# Fitting a helical minibinder to a sulfur carrier protein

A protein surface that mixes exposed aromatic rings with polar groups poses a chemical problem: a binder must cover the rings without burying charges or hydrogen-bonding groups unpaired. The target here, the molybdopterin synthase sulfur carrier subunit from Alcaligenes, presented such a surface across its strands and loops.

Target sequence: MTSPLTLRVLYFAQVAERTGQRQENWEWPQEGTVQQWTDALLQRHPNLSDMAGRLHVAVNQFHAKPTDPVRPGDEVAVFEPVTGG

The binder had 63 residues and two helices.

Starting sequence: PPLPPPRTPADRRAEDATEARRELEIMTRIVRNAERNGEASDELRRAYEEHVRRARRLARRAQ

Predicted complex (target, then binder):
């Protein structure tokens, strides 16, 4: 069964270091928003909380806003910008 | 069949370089899409540049 009720989550840069993994299959059975997913991300990985306001999310390789949709089967990349600039 | 041998430090370095190249490829597409849409920020470009530096560093370590 390959019908996805999951996201393919990709962790880049310092986010990958903090979560200890570079990707994760994430149960996501119905559409939500990037904001809802980001809130869930911080609950699952609370050691990301100090960078929460700096996180960038891309859905299917497009940089996303908090109100953009996240649907089952999407690829979600999350990363933080380099500080100091 | 016997258990696979433990991964060596050289195996780990090669895996890290491969992963970094894959990540750079994805980040390249994200930045390219953002530039096409007029949405690329300095922060996003700097994140891309950090991935370039990381991929180069890890490739050197894997030689």
């Amino acid at each position: 069964m390959t019908s996805p009720l999951t996201l393919r989550v990709l962790y880049f840069a310092q986010v990958a270091e903090r979560t200890g993994q570079r990707q994760e299959n994430w149960e996501w059975p119905q559409e939500g928003t990037v904001q809802q997913w980001t809130d869930a991300l911080l609950q699952r990985h609370p050691n990301l909380s100090d960078m929460a306001g700096r996180l960038h999310v891309a859905v299917n390789q497009f940089h996303a806003k908090p109100t953009d949709p996240v649907r089952p089967g999407d690829e979600v990349a999350v990363f933080e910008p380099v500080t100091g600039g | 069949p016997p258990l696979p041998p433990p991964r060596t430090p050289a195996d780990r370095r090669a895996e890290d370089a491969t992963e970094a190249r894959r990540e750079l490829e994805i980040m390249t597409r994200i930045v390219r899409n953002a530039e096409r849409n007029g949405e690329a920020s300095d922060e996003l470009r700097r994140a891309y540049e950090e991935h370039v530096r990381r991929a180069r560093r890890l490739a050197r370590r894997a030689q």

All structures and effects on binding described here came from computational prediction, not laboratory measurement. Each design was built on, and compared with, the best one so far, called the template.

## Helix 2 and the target's C-terminal stretch

Scoring placed E43->R below the template in predicted binding. The helix 2 glutamate had rested against target P81, and with arginine the binder could not be placed reliably. The charge reversal may have been responsible.

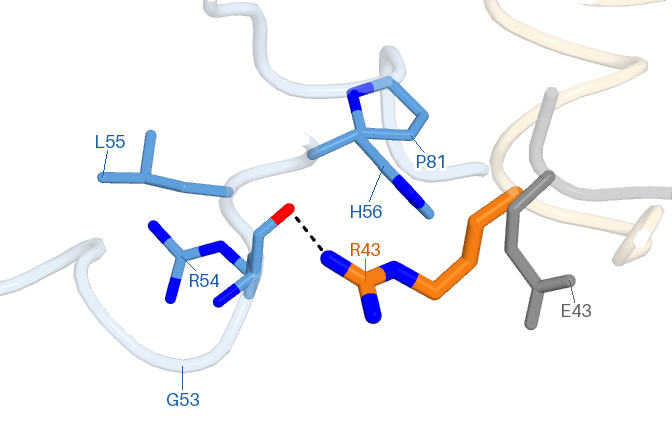
E43->R, with the old side chain gray, the new one orange and target residues, including R54, H56 and P81, blue. Throughout, dashed lines are the polar contacts of just the one model drawn; the text goes by what most predictions agree on, which may be fewer bonds.

All told, the A47->I variant was predicted to bind about as well as the template, and was not kept. Alanine had touched target F79. The larger isoleucine reached target H56 and P81 instead, while binder L44 lost F79, suggesting an even trade.

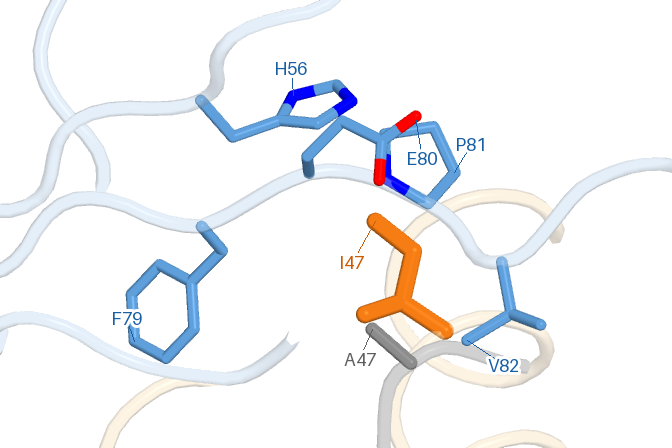
A47->I beside target H56, F79 and P81.

## Along helix 1

In the N33->Y variant, the modelled interaction was weakened. Asparagine had hydrogen-bonded to the backbone of target Q61 and lain against target F62. Tyrosine gave no dependable pose, perhaps because its ring could not reproduce that short polar link.

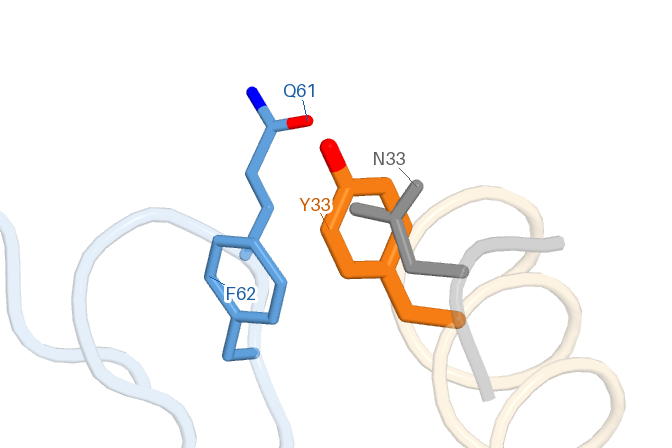
N33->Y beside target Q61 and F62.

The prediction for D16->R placed it above the template, and it was carried forward. Neither side chain touched the target consistently, so contacts did not explain the gain.

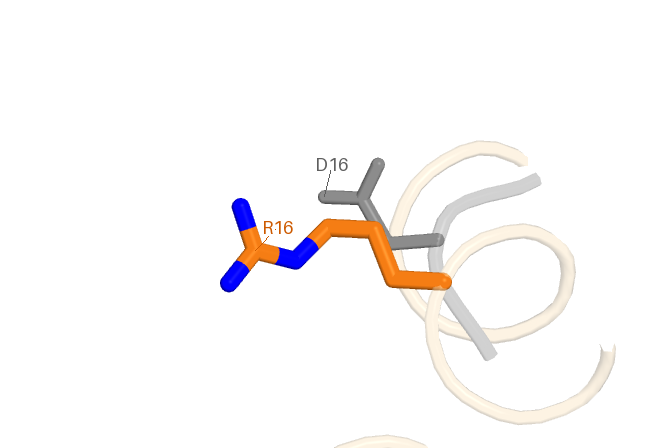
D16->R, with no target residue near enough to draw.

The E19->V variant was expected to bind more weakly. Valine still touched target R22 but could not replace glutamate's salt bridge to it, and binder E23 lost its own bridge to that arginine. These losses apparently outweighed the relief of a repulsion between binder R54 and target R22.

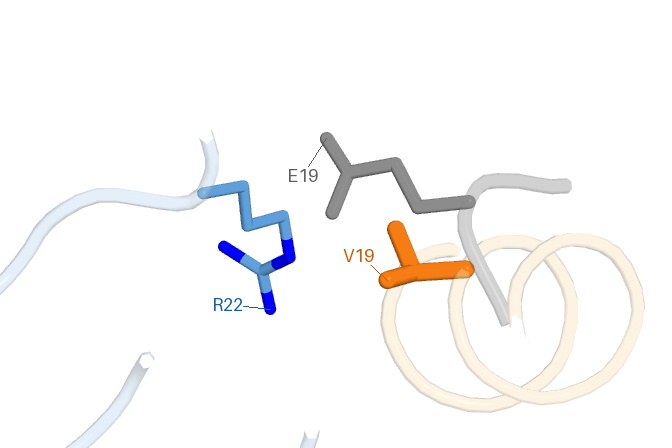
E19->V beside target R22.

With P5->E, E19->I, M27->Y and E50->A together, the computed interaction was weakened and the pose became uncertain. Binder P5, in a loop, had made no lasting contact, but E19 had paired with target R22, M27 had covered target F12 and F79, and E50 had touched target V82. No single substitution could be blamed.

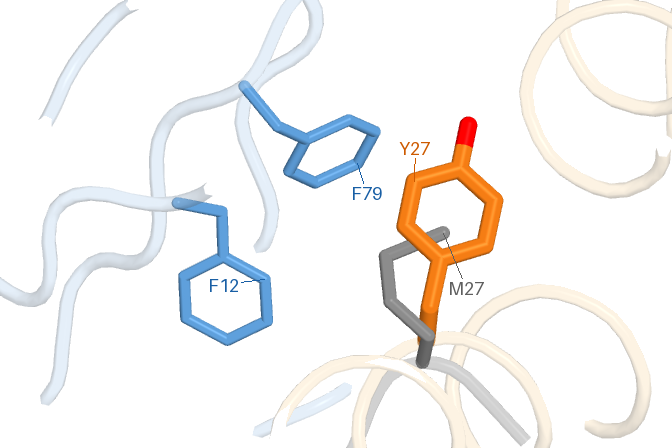
M27->Y beside target F12 and F79.

Modelling placed N33->L far below the template, with no trustworthy pose. Leucine is close to asparagine in size, but its side chain cannot hydrogen-bond to the backbone of target Q61. Together with the tyrosine result, this suggested that the bond mattered.

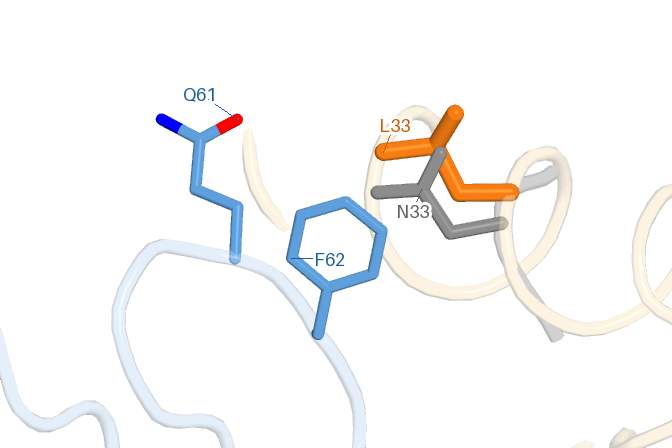
N33->L beside target Q61 and F62.

## The patch around target H56 and F79

On the template carrying R16, A47->I was predicted to bind far more strongly, and it was kept. Alanine here touched target F79 and P81. Isoleucine held both and added target H56, which also gained a hydrogen bond from binder E43. The branched hydrocarbon probably filled the space between these rings, this time without costing binder L44 its contact. How R16 changed the response was unclear.

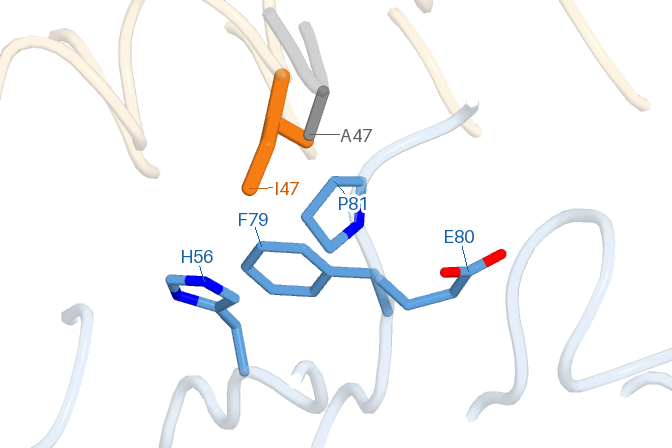
A47->I among target H56, F79, E80 and P81.

In the I47->D variant, the predicted interaction was greatly weakened. Aspartate hydrogen-bonded to target H56 and the backbone of target V82, and binder Y48 picked up target H56 and H63. However, isoleucine's packing disappeared, as did binder E43's hydrogen bond and binder L44's contact with target F79. New polar bonds seemingly could not pay for putting a charge on a largely nonpolar patch.

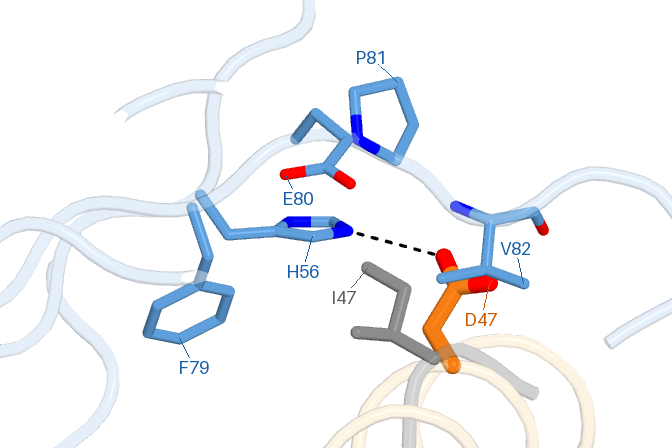
I47->D beside target H56, F79 and V82.

## Helix 1 and the target's phenylalanines

Scoring put N37->R above the template in predicted binding, and it was adopted. Asparagine had only grazed target F62, whereas arginine lay against it. Its longer reach and flat, positive tip plausibly suited the aromatic ring.

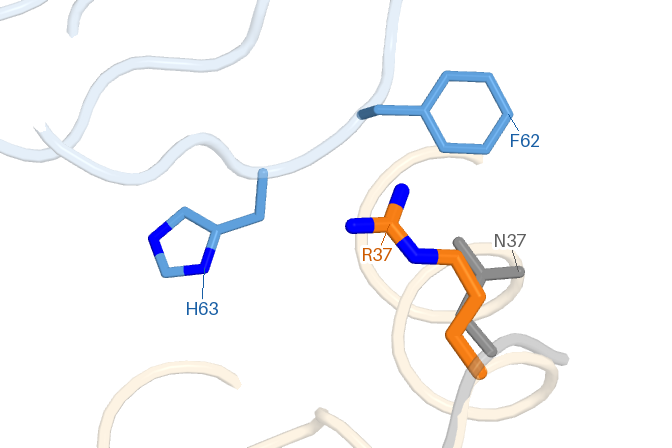
N37->R beside target F62 and H63.

The design combining I26->V, R29->E, I30->W and E50->D was expected to bind far more weakly, and had no reliable placement. Binder I26 had covered target F12, R29 had leaned on target Q61, and E50 had bonded to the backbone of target V82. Binder I30 had nestled among target A58, Q61, H63 and F79. Tryptophan may have overfilled that space, though its effect was not isolated.

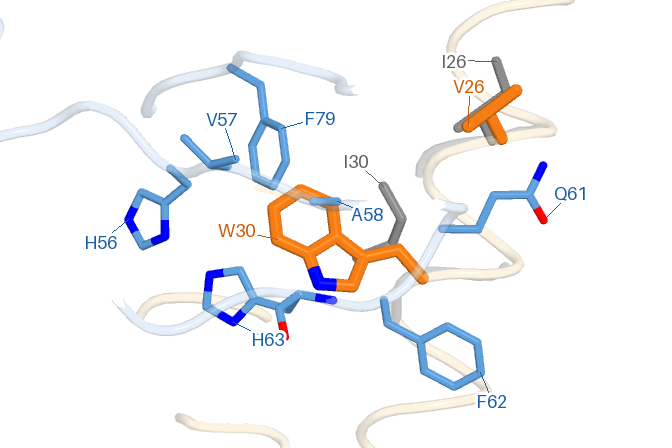
I30->W and I26->V laid onto the earlier design's pose, with target A58, Q61, H63 and F79.

In the I30->L variant, the modelled interaction was sharply weakened, leaving no credible pose. Leucine matches isoleucine in size and greasiness but branches farther from the backbone, so the space by target A58 and F79 appeared sensitive to shape.

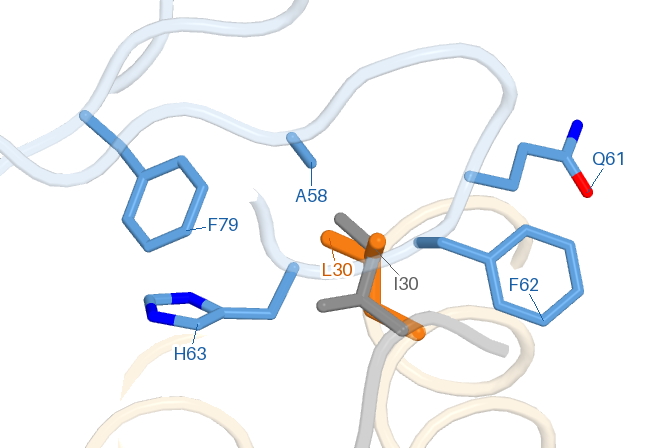
I30->L among target A58, Q61, H63 and F79.

The prediction placed M27->Y far below the template. Flexible methionine had spanned target F12 and F79, whereas tyrosine kept only F79. The binder shifted and, despite some new contacts, lost the salt bridge from E23 to target R22 and the hold of E43 on target H56. A rigid ring probably fitted poorly between the phenylalanines.

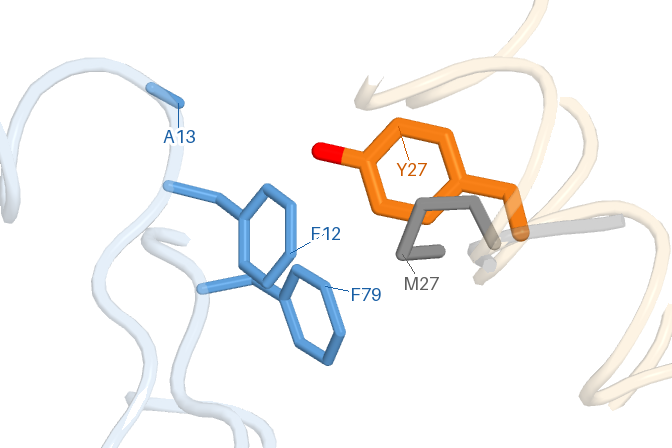
M27->Y beside target F12, A13 and F79.

Overall, the I30->V variant was computed to bind far more weakly. One carbon smaller, valine retained target Q61 and H63 but lost A58 and F79. The binder moved, bringing its Y48 onto target H63 and F79 while its E23 and E43 lost polar bonds. Isoleucine may have been holding this template in register.

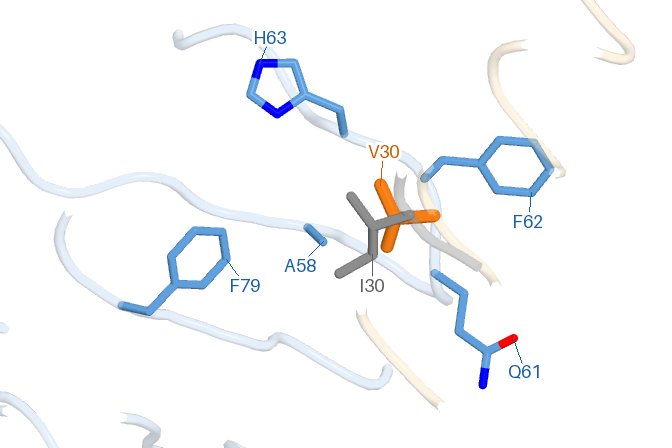
I30->V among target A58, Q61, F62, H63 and F79.

## The edge by target A13, R22 and V82

With D11->E, E15->Y, E19->V and E50->W, the predicted interaction was strengthened, and all four were carried forward. Binder position 11 still made no consistent contact, Y15 newly brushed target R22, and V19 touched that arginine without the former salt bridge. Binder W50 gave up a backbone hydrogen bond to target V82 but lay against both V82 and target A13. That broader nonpolar cover may have offset V19, which had been unfavorable alone, but the credit belonged to the group.

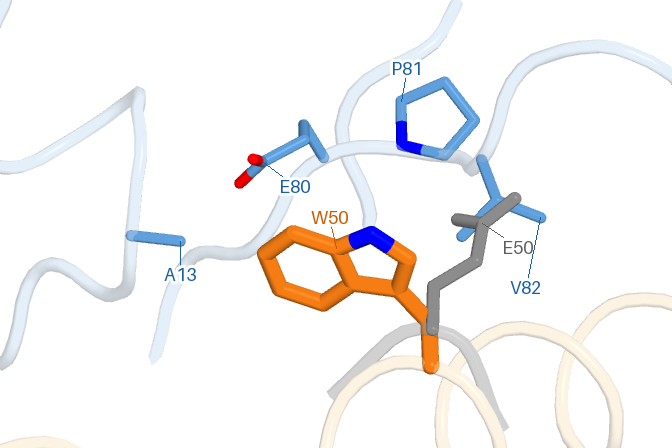
E50->W beside target A13, P81 and V82.

## Around target Q61

On this template, modelling placed I30->V about level, and isoleucine stayed. Both side chains touched target A58, Q61 and H63. Isoleucine no longer reached target F79 here, which may explain why shortening it now cost so little.

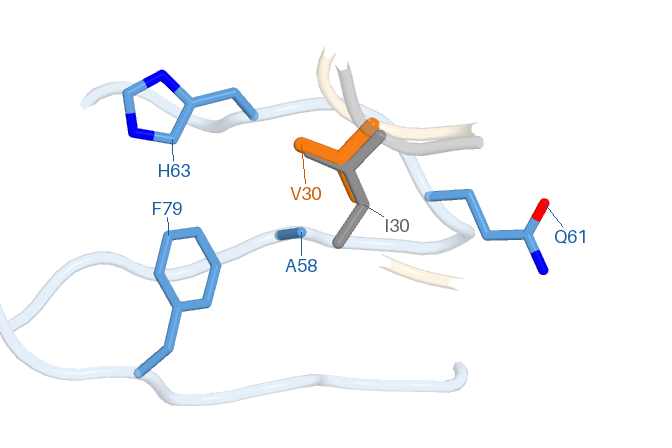
I30->V beside target A58, Q61, H63 and F79.

The design with Y15->D, M27->I, R29->L and I30->S was predicted to bind far more weakly. Binder D15 lost the light touch on target R22, I27 kept target F12 and F79, and L29 lost a hydrogen bond to target Q61. Serine bonded to that glutamine's backbone but surrendered isoleucine's packing. Binder I47 and H51 also left target P81 and F12, respectively. Reduced nonpolar contact was a plausible cause, though the substitutions were not separated.

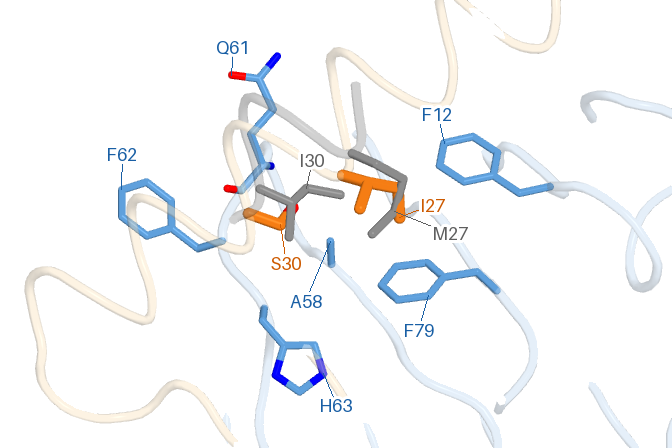
I30->S and M27->I with target F12, A58, Q61 and F79.

In the N33->H variant, the modelled interaction was roughly preserved, and the template stood. Histidine kept the hydrogen bond to the backbone of target Q61 and the contact with target F62, and also leaned on Q61. A ring nitrogen could presumably stand in for asparagine's amide, as tyrosine and leucine apparently could not.

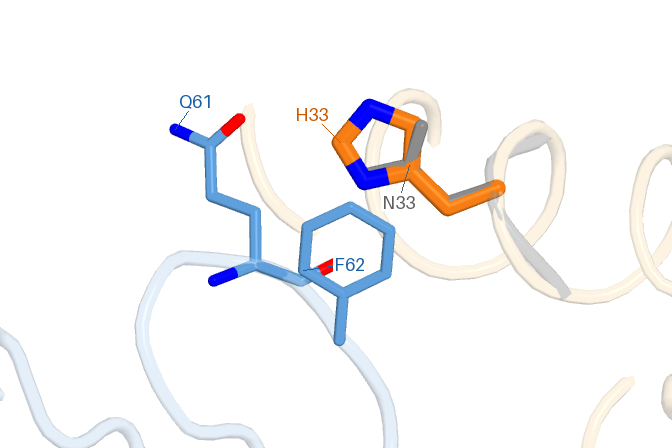
N33->H beside target Q61 and F62.

## The whole interface

The best design carried D11->E, E15->Y, D16->R, E19->V, N37->R, A47->I and E50->W. It ranked far above the start in predicted binding, and its interface was modelled with confidence.

Final sequence: PPLPPPRTPAERRAYRATVARRELEIMTRIVRNAERRGEASDELRRIYEWHVRRARRLARRAQ

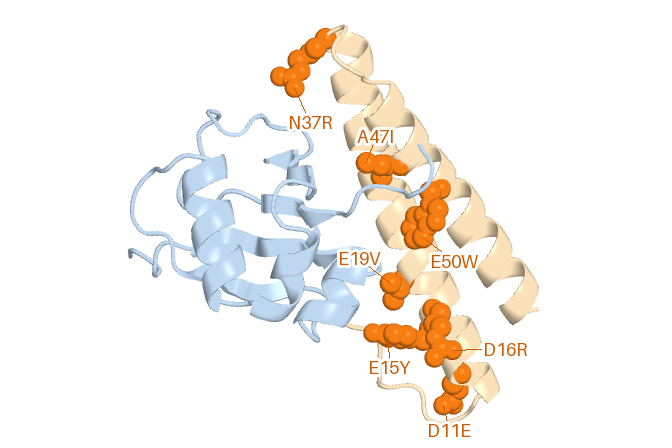
The final complex, with the target pale blue, the binder pale orange and side chains that differ from the start as orange spheres.

The predictions favored a closely fitted nonpolar center: binder I26 and flexible M27 on target F12, β-branched I30 against target A58 and H63, and binder M27, L44 and I47 around target F79. At the margins they favored a compact hydrogen-bond donor, asparagine or histidine, at binder position 33, and arginine at 37 against target F62. Binder E23 paired with target R22, and binder E43 with target H56. Binder W50 was supported only as part of a group, and R16 helped without any lasting contact.

The predictions disfavored aspartate at binder position 47, arginine at 43, tyrosine at 27, leucine or tyrosine at 33, and valine at 19 on its own. At position 30, leucine fared badly and valine was tolerated on only one of two templates, leaving isoleucine the safest predicted choice.